# Nanobody substitutions against a Fusarium HNH nuclease domain-containing protein

A proline set in a helix marked the site on this target, an HNH nuclease domain-containing protein from Fusarium. The starting nanobody pressed a valine, a phenylalanine and a tyrosine against it. All structures and binding effects here were computed, and none was measured.

Target sequence (possibly a single domain): MATIDRASNSRSNPPSRTDMILAMNDPYMQQIIDGTKTYEFRKYSMAGIQRIWFYRTAPHSAITHICPVNQAATRNPGDEPLPEDGLGNKEYNEKHTDYQGYDYAYRINGVYEINAEGGKGITWAMMRDEHGMKIAPRGRVTVPESMVAQYRLEDQKKIL

Starting nanobody, the first baseline: QVQLQESGGGLVQPGGSLRLSCIASGRISSSMVLGWFRQVPGKERTFVSGITNFKDKTYYVNSVKGRFTISRDRAKNTVYLQMNSLKPEDTAVYYCAASPAPRELPYWGQGTQVTVSS

A model of the two together, with the target as the first chain:
Amino acid sequence: MATIDRASNSRSNPPSRTDMILAMNDPYMQQIIDGTKTYEFRKYSMAGIQRIWFYRTAPHSAITHICPVNQAATRNPGDEPLPEDGLGNKEYNEKHTDYQGYDYAYRINGVYEINAEGGKGITWAMMRDEHGMKIAPRGRVTVPESMVAQYRLEDQKKIL
Amino acid sequence: QVQLQESGGGLVQPGGSLRLSCIASGRISSSMVLGWFRQVPGKERTFVSGITNFKDKTYYVNSVKGRFTISRDRAKNTVYLQMNSLKPEDTAVYYCAASPAPRELPYWGQGTQVTVSS
């Protein structure tokens, strides 16, 4: 039963339940790469997400990095504050006006560089043509299972 | 909340240099990235260089790395962009920016024209 279902999954490309694409502008992507930015702050919950695939915006226009994450921290009464040694963590804890509504904090537990297309990453053309994606990422987008299968975290270059 | 005043644009020949300045006033949080974006007519503003208020870390788009240097004078609340070895493709309006959070709109200056032409 389960083994038969493995073969049939190649006919549909369902979204991963554990992986999410997020668009990320520079310099924020560079801050993730150098370890200065230790948390990703969101206004919504991405419950169950274990990895974020960062679509680095123009001029890169590609998914360049995969980052494992913790389940979201929150900042409700009684919750632990974030360590304040990372960029924006103090402002998040203090509910600074620039962080209004960013109630979900995902700890970035590592940074893995995708080395596809000669170092360009997974380009929009590859997402469209090889994985059936219809719209280039502008916000959050689920990762197709075909991409998760092709680009295993352990096969990428860990840089943090 | 933050006001930005840039200066220092102009016309230079290829290979020349310019220095842009941006005076920031208002409350600058530790999470803010101060820096520069540029815009060519008909295109979106794109990141050029930034310096964090937290620990003064610098960031550059690859096309300017090694040619442009961002720096700041904390006492004067001023950010500088030293632009060397300028190329015609650097021609743009340069905007000083203060970027509070990744998905929040930056605070913008008025823009200063940089034109690199022989």
């Amino acid at each position: 039963m389960a083994t038969i279902d493995r073969a049939s999954n190649s006919r549909s490309n369902p979204p991963s339940r554990t992986d999410m694409i997020l668009a990320m502008n520079d310099p924020y992507m560079q801050q993730i790469i150098d370890g200065t930015k230790t948390y990703e702050f969101r206004k919504y919950s991405m419950a169950g997400i274990q990895r974020i695939w960062f679509y680095r915006t123009a001029p890169h226009s590609a998914i360049t990095h995969i980052c494992p994450v913790n389940q979201a921290a929150t900042r409700n009464p009684g919750d632990e504050p974030l360590p304040e040694d990372g960029l924006g963590n103090k402002e998040y804890n203090e509910k600074h006006t620039d962080y209004q509504g960013y109630d979900y904090a995902y700890r970035i537990n590592g940074v893995y560089e995708i080395n596809a297309e000669g170092g360009k990453g997974i380009t929009w053309a590859m997402m469209r043509d090889e994985h059936g994606m219809k719209i280039a990422p502008r916000g959050r987008v689920t990762v197709p299972e075909s991409m998760v299968a092709q680009y295993r975290l352990e096969d990428q270059k860990k840089i943090l | 909340q933050v006001q930005l005043q840039e200066s220092g644009g102009g016309l230079v020949q290829p290979g020349g240099s310019l220095r842009l300045s941006c005076i920031a006033s208002g409350r600058i949080s530790s999470s803010m990235v101060l820096g520069w974006f540029r815009q060519v007519p008909g295109k979106e503003r794109t990141f050029v260089s930034g310096i964090t208020n937290f620990k003064d870390k610098t960031y550059y788009v690859n096309s300017v790395k090694g040619r442009f240097t961002i720096s700041r004078d904390r006492a004067k609340n001023t950010v500088y962009l030293q632009m060397n070895s300028l190329k015609p493709e650097d021609t743009a309006v340069y905007y000083c920016a203060a970027s509070p959070a990744p998905r929040e709109l930056p605070y913008w200056g008025q823009g200063t024209q940089v034109t690199v032409s022989s």

Residues are numbered sequentially along each chain, not by an antibody scheme.

## 1. Positions 54, 103 and 104

F to V at position 54, R to V at 103 and E to F at 104 were together expected to leave affinity about unchanged, so the baseline stayed. The binder lost packing on target L87, a hydrogen bond to the target A23 backbone and a salt bridge to target K43. Removing a positive charge near target R42, and new framework packing on target A58, may have compensated.

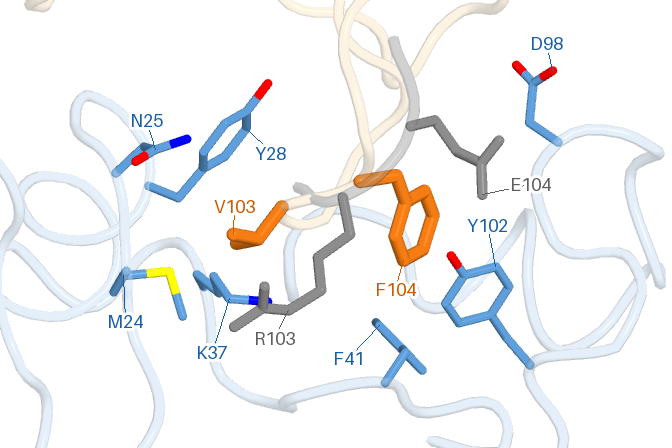
R to V at position 103 and E to F at 104 near target Y28 and Y102, with old side chains gray, new ones orange and target residues blue. Here and below, any dashes link polar atoms that lie close in one sampled model; only those that persist from model to model count as bonds in the text.

## 2. Positions 29, 31 and 103

S to H at position 29, S to Q at 31 and R to Y at 103 were computed to be strongly unfavorable and were dropped. The two CDR1 serines had touched target H96, E91 and Y99. The mutant could not be placed reliably, leaving the cause unknown.

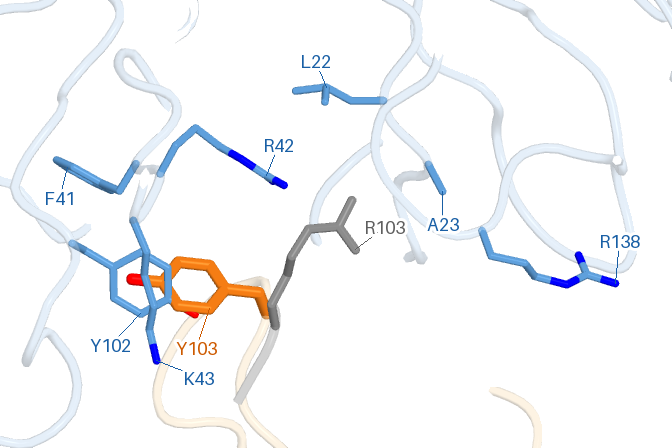
R to Y at position 103 near target A23 and R42, with the mutant laid onto the earlier pose.

## 3. Positions 29, 31 and 54

The baseline was retained over S to T at position 29, S to A at 31 and F to L at 54, which were expected to reduce affinity. Threonine preserved the contact with target H96. Alanine, which has no hydroxyl, lay against target E91 and Y99 without serine's hydrogen bonds, and leucine lost target L87.

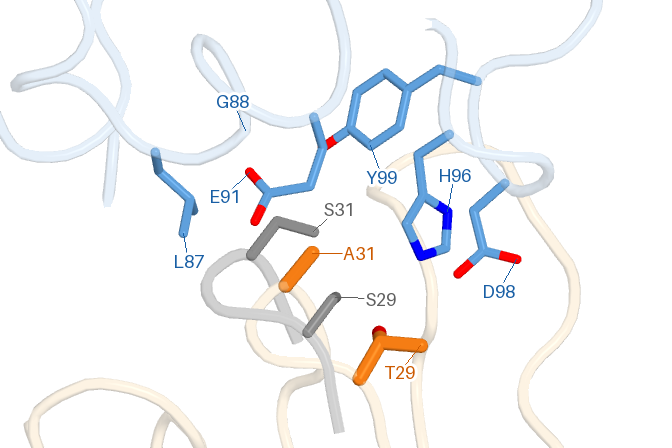
S to A at position 31 and S to T at 29 near target E91, H96 and Y99.

## 4. Position 102

P to R at position 102 was computed to be unfavorable and was discarded. Proline had only grazed target K37. Arginine added packing and hydrogen bonds at target F41 and Y102, but brought a positive charge near K37, while binder R103 lost its bond to target A23. Repulsion or a loosened CDR3 may have outweighed the gains.

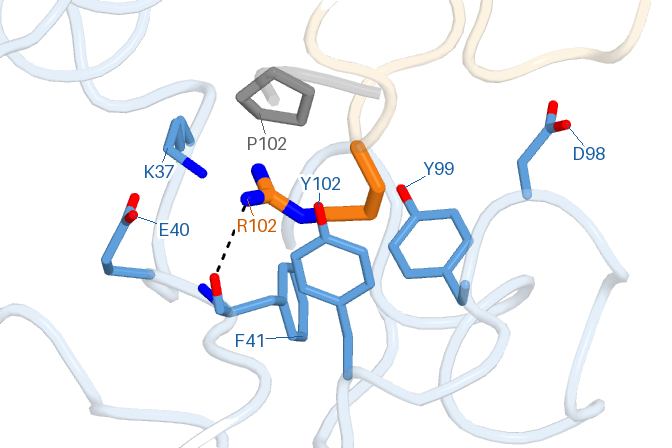
P to R at position 102 near target K37, F41 and Y102, with the old binder laid onto the new pose.

## 5. Positions 55, 56 and 104

K to R at position 55, D to G at 56 and E to D at 104 were expected to enhance affinity, and this mutant became the baseline. Neither CDR2 position touched the target consistently, before or after. The shorter aspartate kept a hydrogen bond to target Y102 but gave up the salt bridge to target K43. Elsewhere, binder T46 and Y107 gained contacts while S30, S31 and F54 lost some, so the contacts offered no clear explanation.

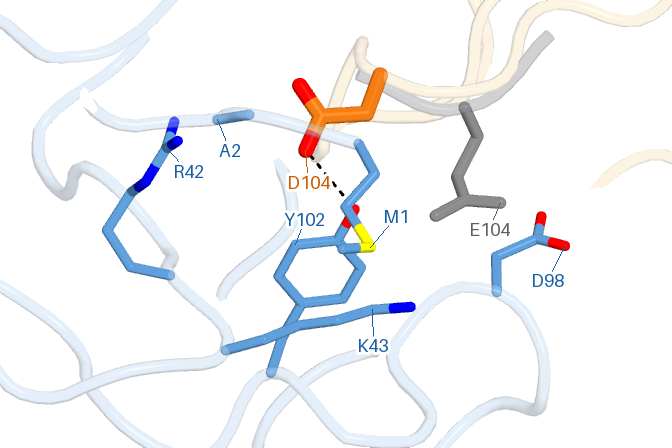
E to D at position 104 near target K43 and Y102.

## 6. Positions 29, 55 and 57

A large reduction in affinity was expected from S to Q at position 29, R to L at 55 and K to F at 57, and none was kept. No dependable pose emerged. Phenylalanine could not have replaced lysine's salt bridge to target D34, one possible cause.

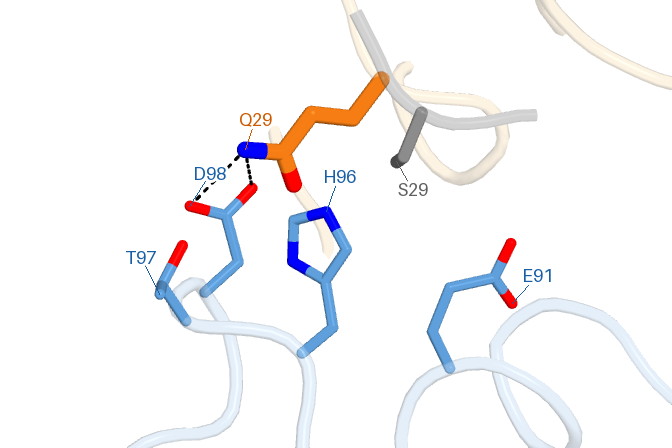
S to Q at position 29 near target E91 and H96.

## 7. Position 100

P to Y at position 100 was computed to be unfavorable, leaving the baseline in place. Like proline, tyrosine rested on target D98 and bonded to target Y28 through its backbone. Binder A101 gained target F41, but binder S29 and Y60 lost target H96 and Q30, respectively. The rigid proline may have helped set the CDR3 shape.

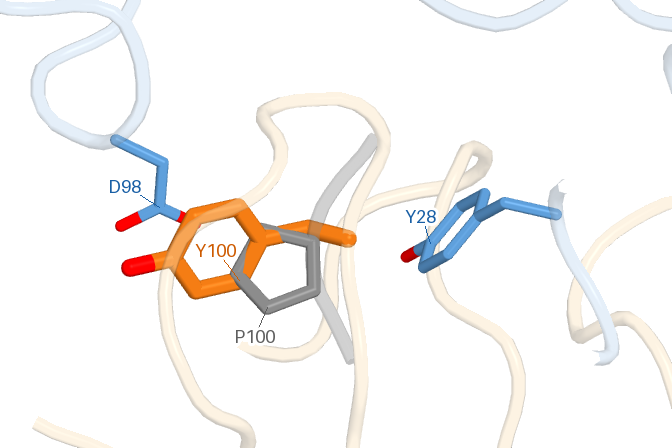
P to Y at position 100 near target Y28 and D98.

## 8. Position 33

V to T at position 33 was expected to enhance affinity greatly and was carried forward. Threonine, nearly valine's shape, still sat against target P27 and added a hydrogen bond to target Q31. Binder Y59 also gained contacts with target D34 and T36. The hydroxyl probably supplied a polar partner without disturbing the fit.

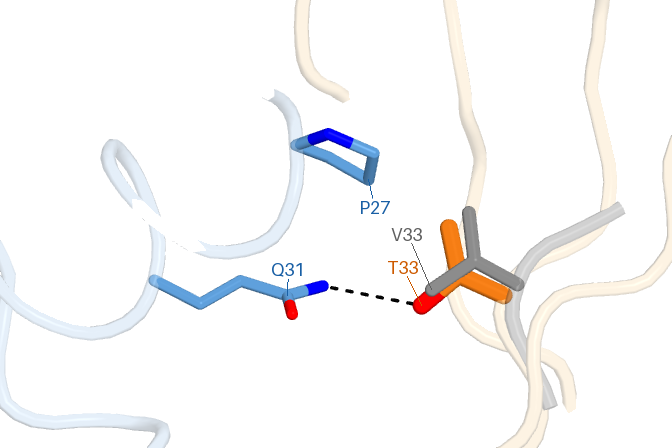
V to T at position 33 beside target P27 and Q31.

## 9. Positions 59, 101 and 102

Y to E at position 59, A to N at 101 and P to A at 102 were rejected after being computed as highly unfavorable. The mutant's placement was uncertain. Tyrosine had covered target P27, Q30, Q31 and D34 and hydrogen-bonded to target D34 and T36; glutamate would set one acid beside another. The two CDR3 residues had also touched the target, so the blame could not be assigned.

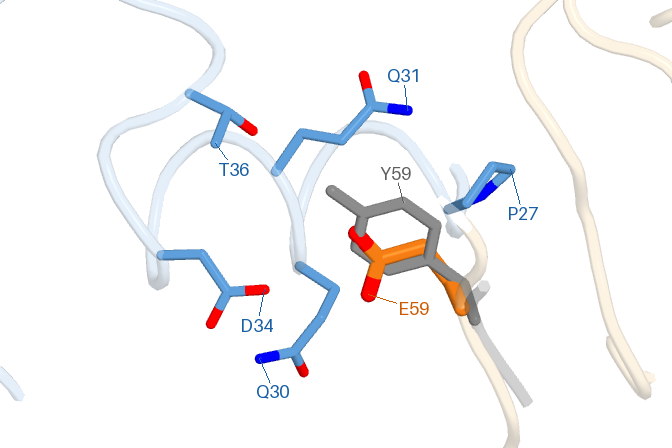
Y to E at position 59 near target P27, Q30, Q31, D34 and T36.

## 10. Positions 32, 53 and 99

M to Y at position 32, N to L at 53 and S to N at 99 were computed to be favorable and formed the new baseline. Methionine had merely brushed target D98, whereas tyrosine packed against it and made a hydrogen bond. Position 53 still had no lasting contact, and asparagine lay on target Y28 as serine had. Binder F54 gained target D85 and L87. The tyrosine was a plausible contributor but was not tested alone.

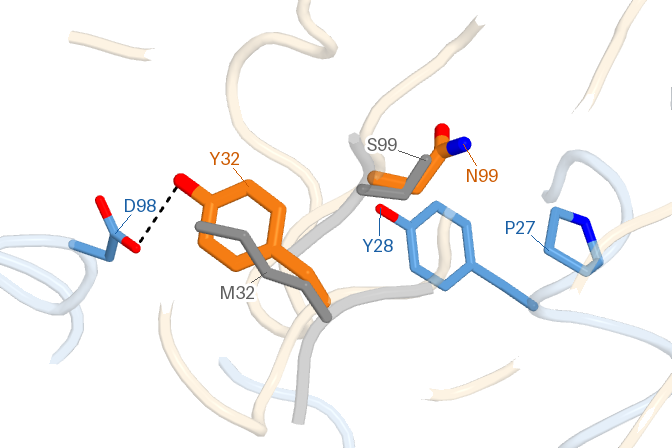
S to N at position 99 and M to Y at 32 near target Y28 and D98.

## 11. Positions 27, 33 and 103

R to S at position 27, T to Y at 33 and R to Q at 103 were expected to reduce affinity sharply, and the baseline stood. Position 27 had scarcely reached the target. Tyrosine stayed on target P27 but lost the bond to target Q31. Glutamine kept only target Y28, forfeiting arginine's salt bridge to target E40 and its contacts with target A23 and M24.

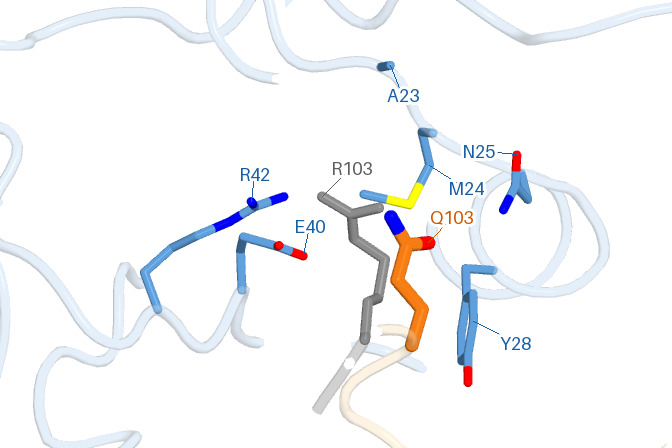
R to Q at position 103 near target A23, M24, Y28 and E40.

## 12. Positions 32, 54 and 104

Y to W at position 32, F to L at 54 and D to L at 104 were computed to be unfavorable and were set aside. Tryptophan reproduced tyrosine's contacts with target D98, so the cost may have arisen elsewhere. Position 54 left the target loop from D85 to L87, and position 104 traded its bonds to target Y102 for a backbone bond to target N25.

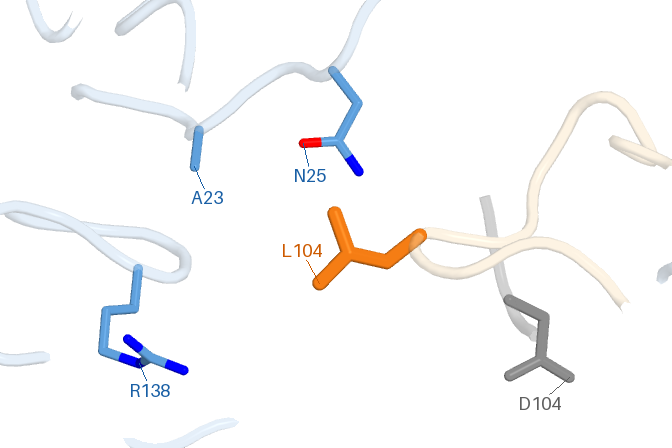
D to L at position 104 near target A23 and N25, with the old binder laid onto the new pose.

## 13. Positions 59, 99 and 103

Affinity was expected to fall steeply with Y to R at position 59, N to Y at 99 and R to S at 103, so the baseline held. Arginine formed a salt bridge with target D34 but lost target P27 and T36, while the new tyrosine added packing on P27. Serine hydrogen-bonded to target E40 and R42, but lost the E40 salt bridge and the bond to target A23. The new contacts apparently did not make up for the old.

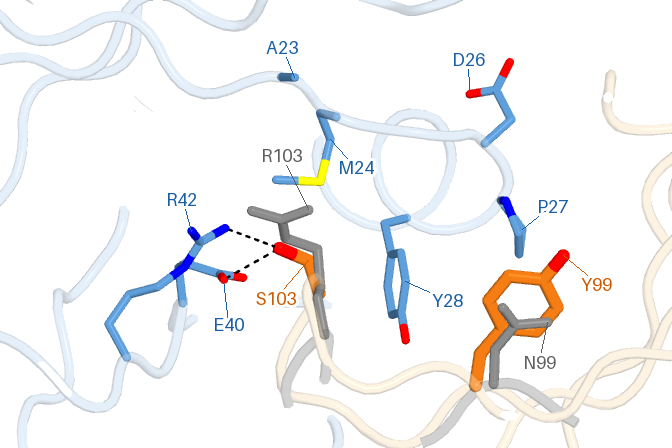
R to S at position 103 and N to Y at 99 near target P27, Y28, E40 and R42.

## 14. Positions 29, 31 and 55

S to N at position 29, S to R at 31 and R to P at 55 were computed to be very unfavorable and went no further. Asparagine bonded to target H96, and arginine spread over target L87, G88 and E91 without forming a salt bridge. Binder F54 lost target D85 and L87, perhaps displaced by that arginine or by the neighboring proline.

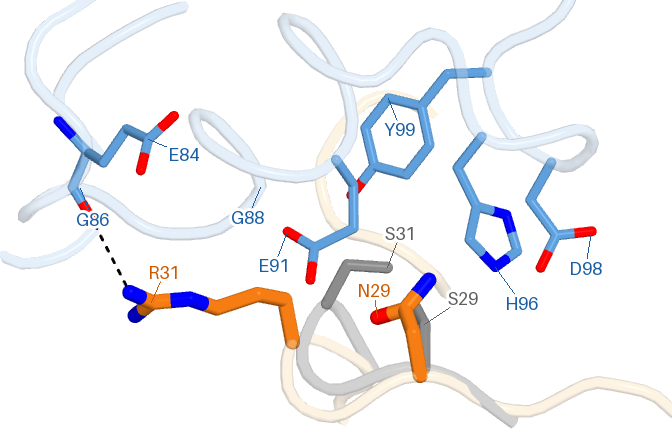
S to R at position 31 and S to N at 29 near target G88, E91 and H96.

## 15. Positions 30, 54 and 57

S to K at position 30, F to L at 54 and K to Y at 57 were expected to reduce affinity greatly and were not adopted. Despite its complementary charge, lysine hardly touched target E91, to which serine had hydrogen-bonded. Leucine again missed the target loop around L87. Tyrosine lay against target T36 but gave up the salt bridge to target D34.

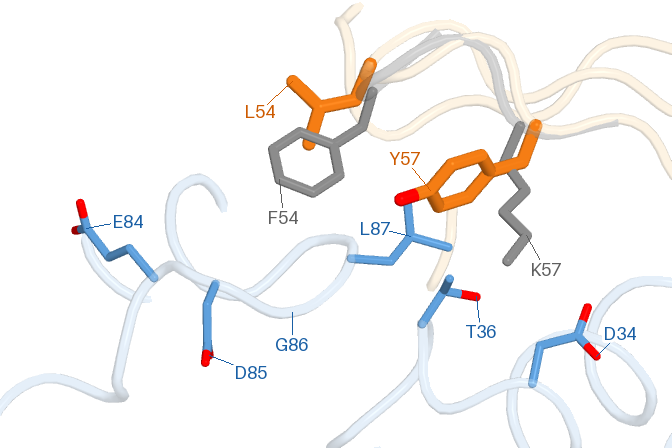
F to L at position 54 and K to Y at 57 near target D34, T36, D85 and L87.

## What the predictions favor

The best design combined the substitutions of mutants 5, 8 and 10. It had a confidently modelled interface and was expected to bind far better than the start.

Final sequence: QVQLQESGGGLVQPGGSLRLSCIASGRISSSYTLGWFRQVPGKERTFVSGITLFRGKTYYVNSVKGRFTISRDRAKNTVYLQMNSLKPEDTAVYYCAANPAPRDLPYWGQGTQVTVSS

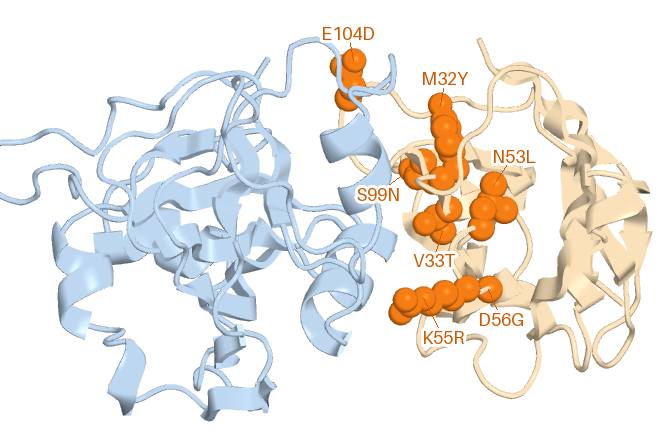
The final complex, with the target pale blue, the binder pale orange and side chains that differ from the start as orange spheres.

The predictions favored covering target P27 with binder T33, F47 and Y59, with hydroxyls reaching target Q31, D34 and T36. The small, polar threonine at 33 was the only gain traced to a single substitution.

Support for other side chains came from combined substitutions. The binder did best with lysine at 57 and arginine at 103, facing target D34 and E40, and with serines at 29 to 31 beside target E91. Tyrosine at 32 suited target D98, and aspartate at 104 suited target Y102. At 54, only phenylalanine held the target loop around L87.

The predictions argued against replacing the binder's prolines with tyrosine at 100 or with arginine at 102, near target K37. Every mutant that enlarged a CDR1 serine or replaced binder K57 or Y59 was also computed to be unfavorable, although each carried other changes.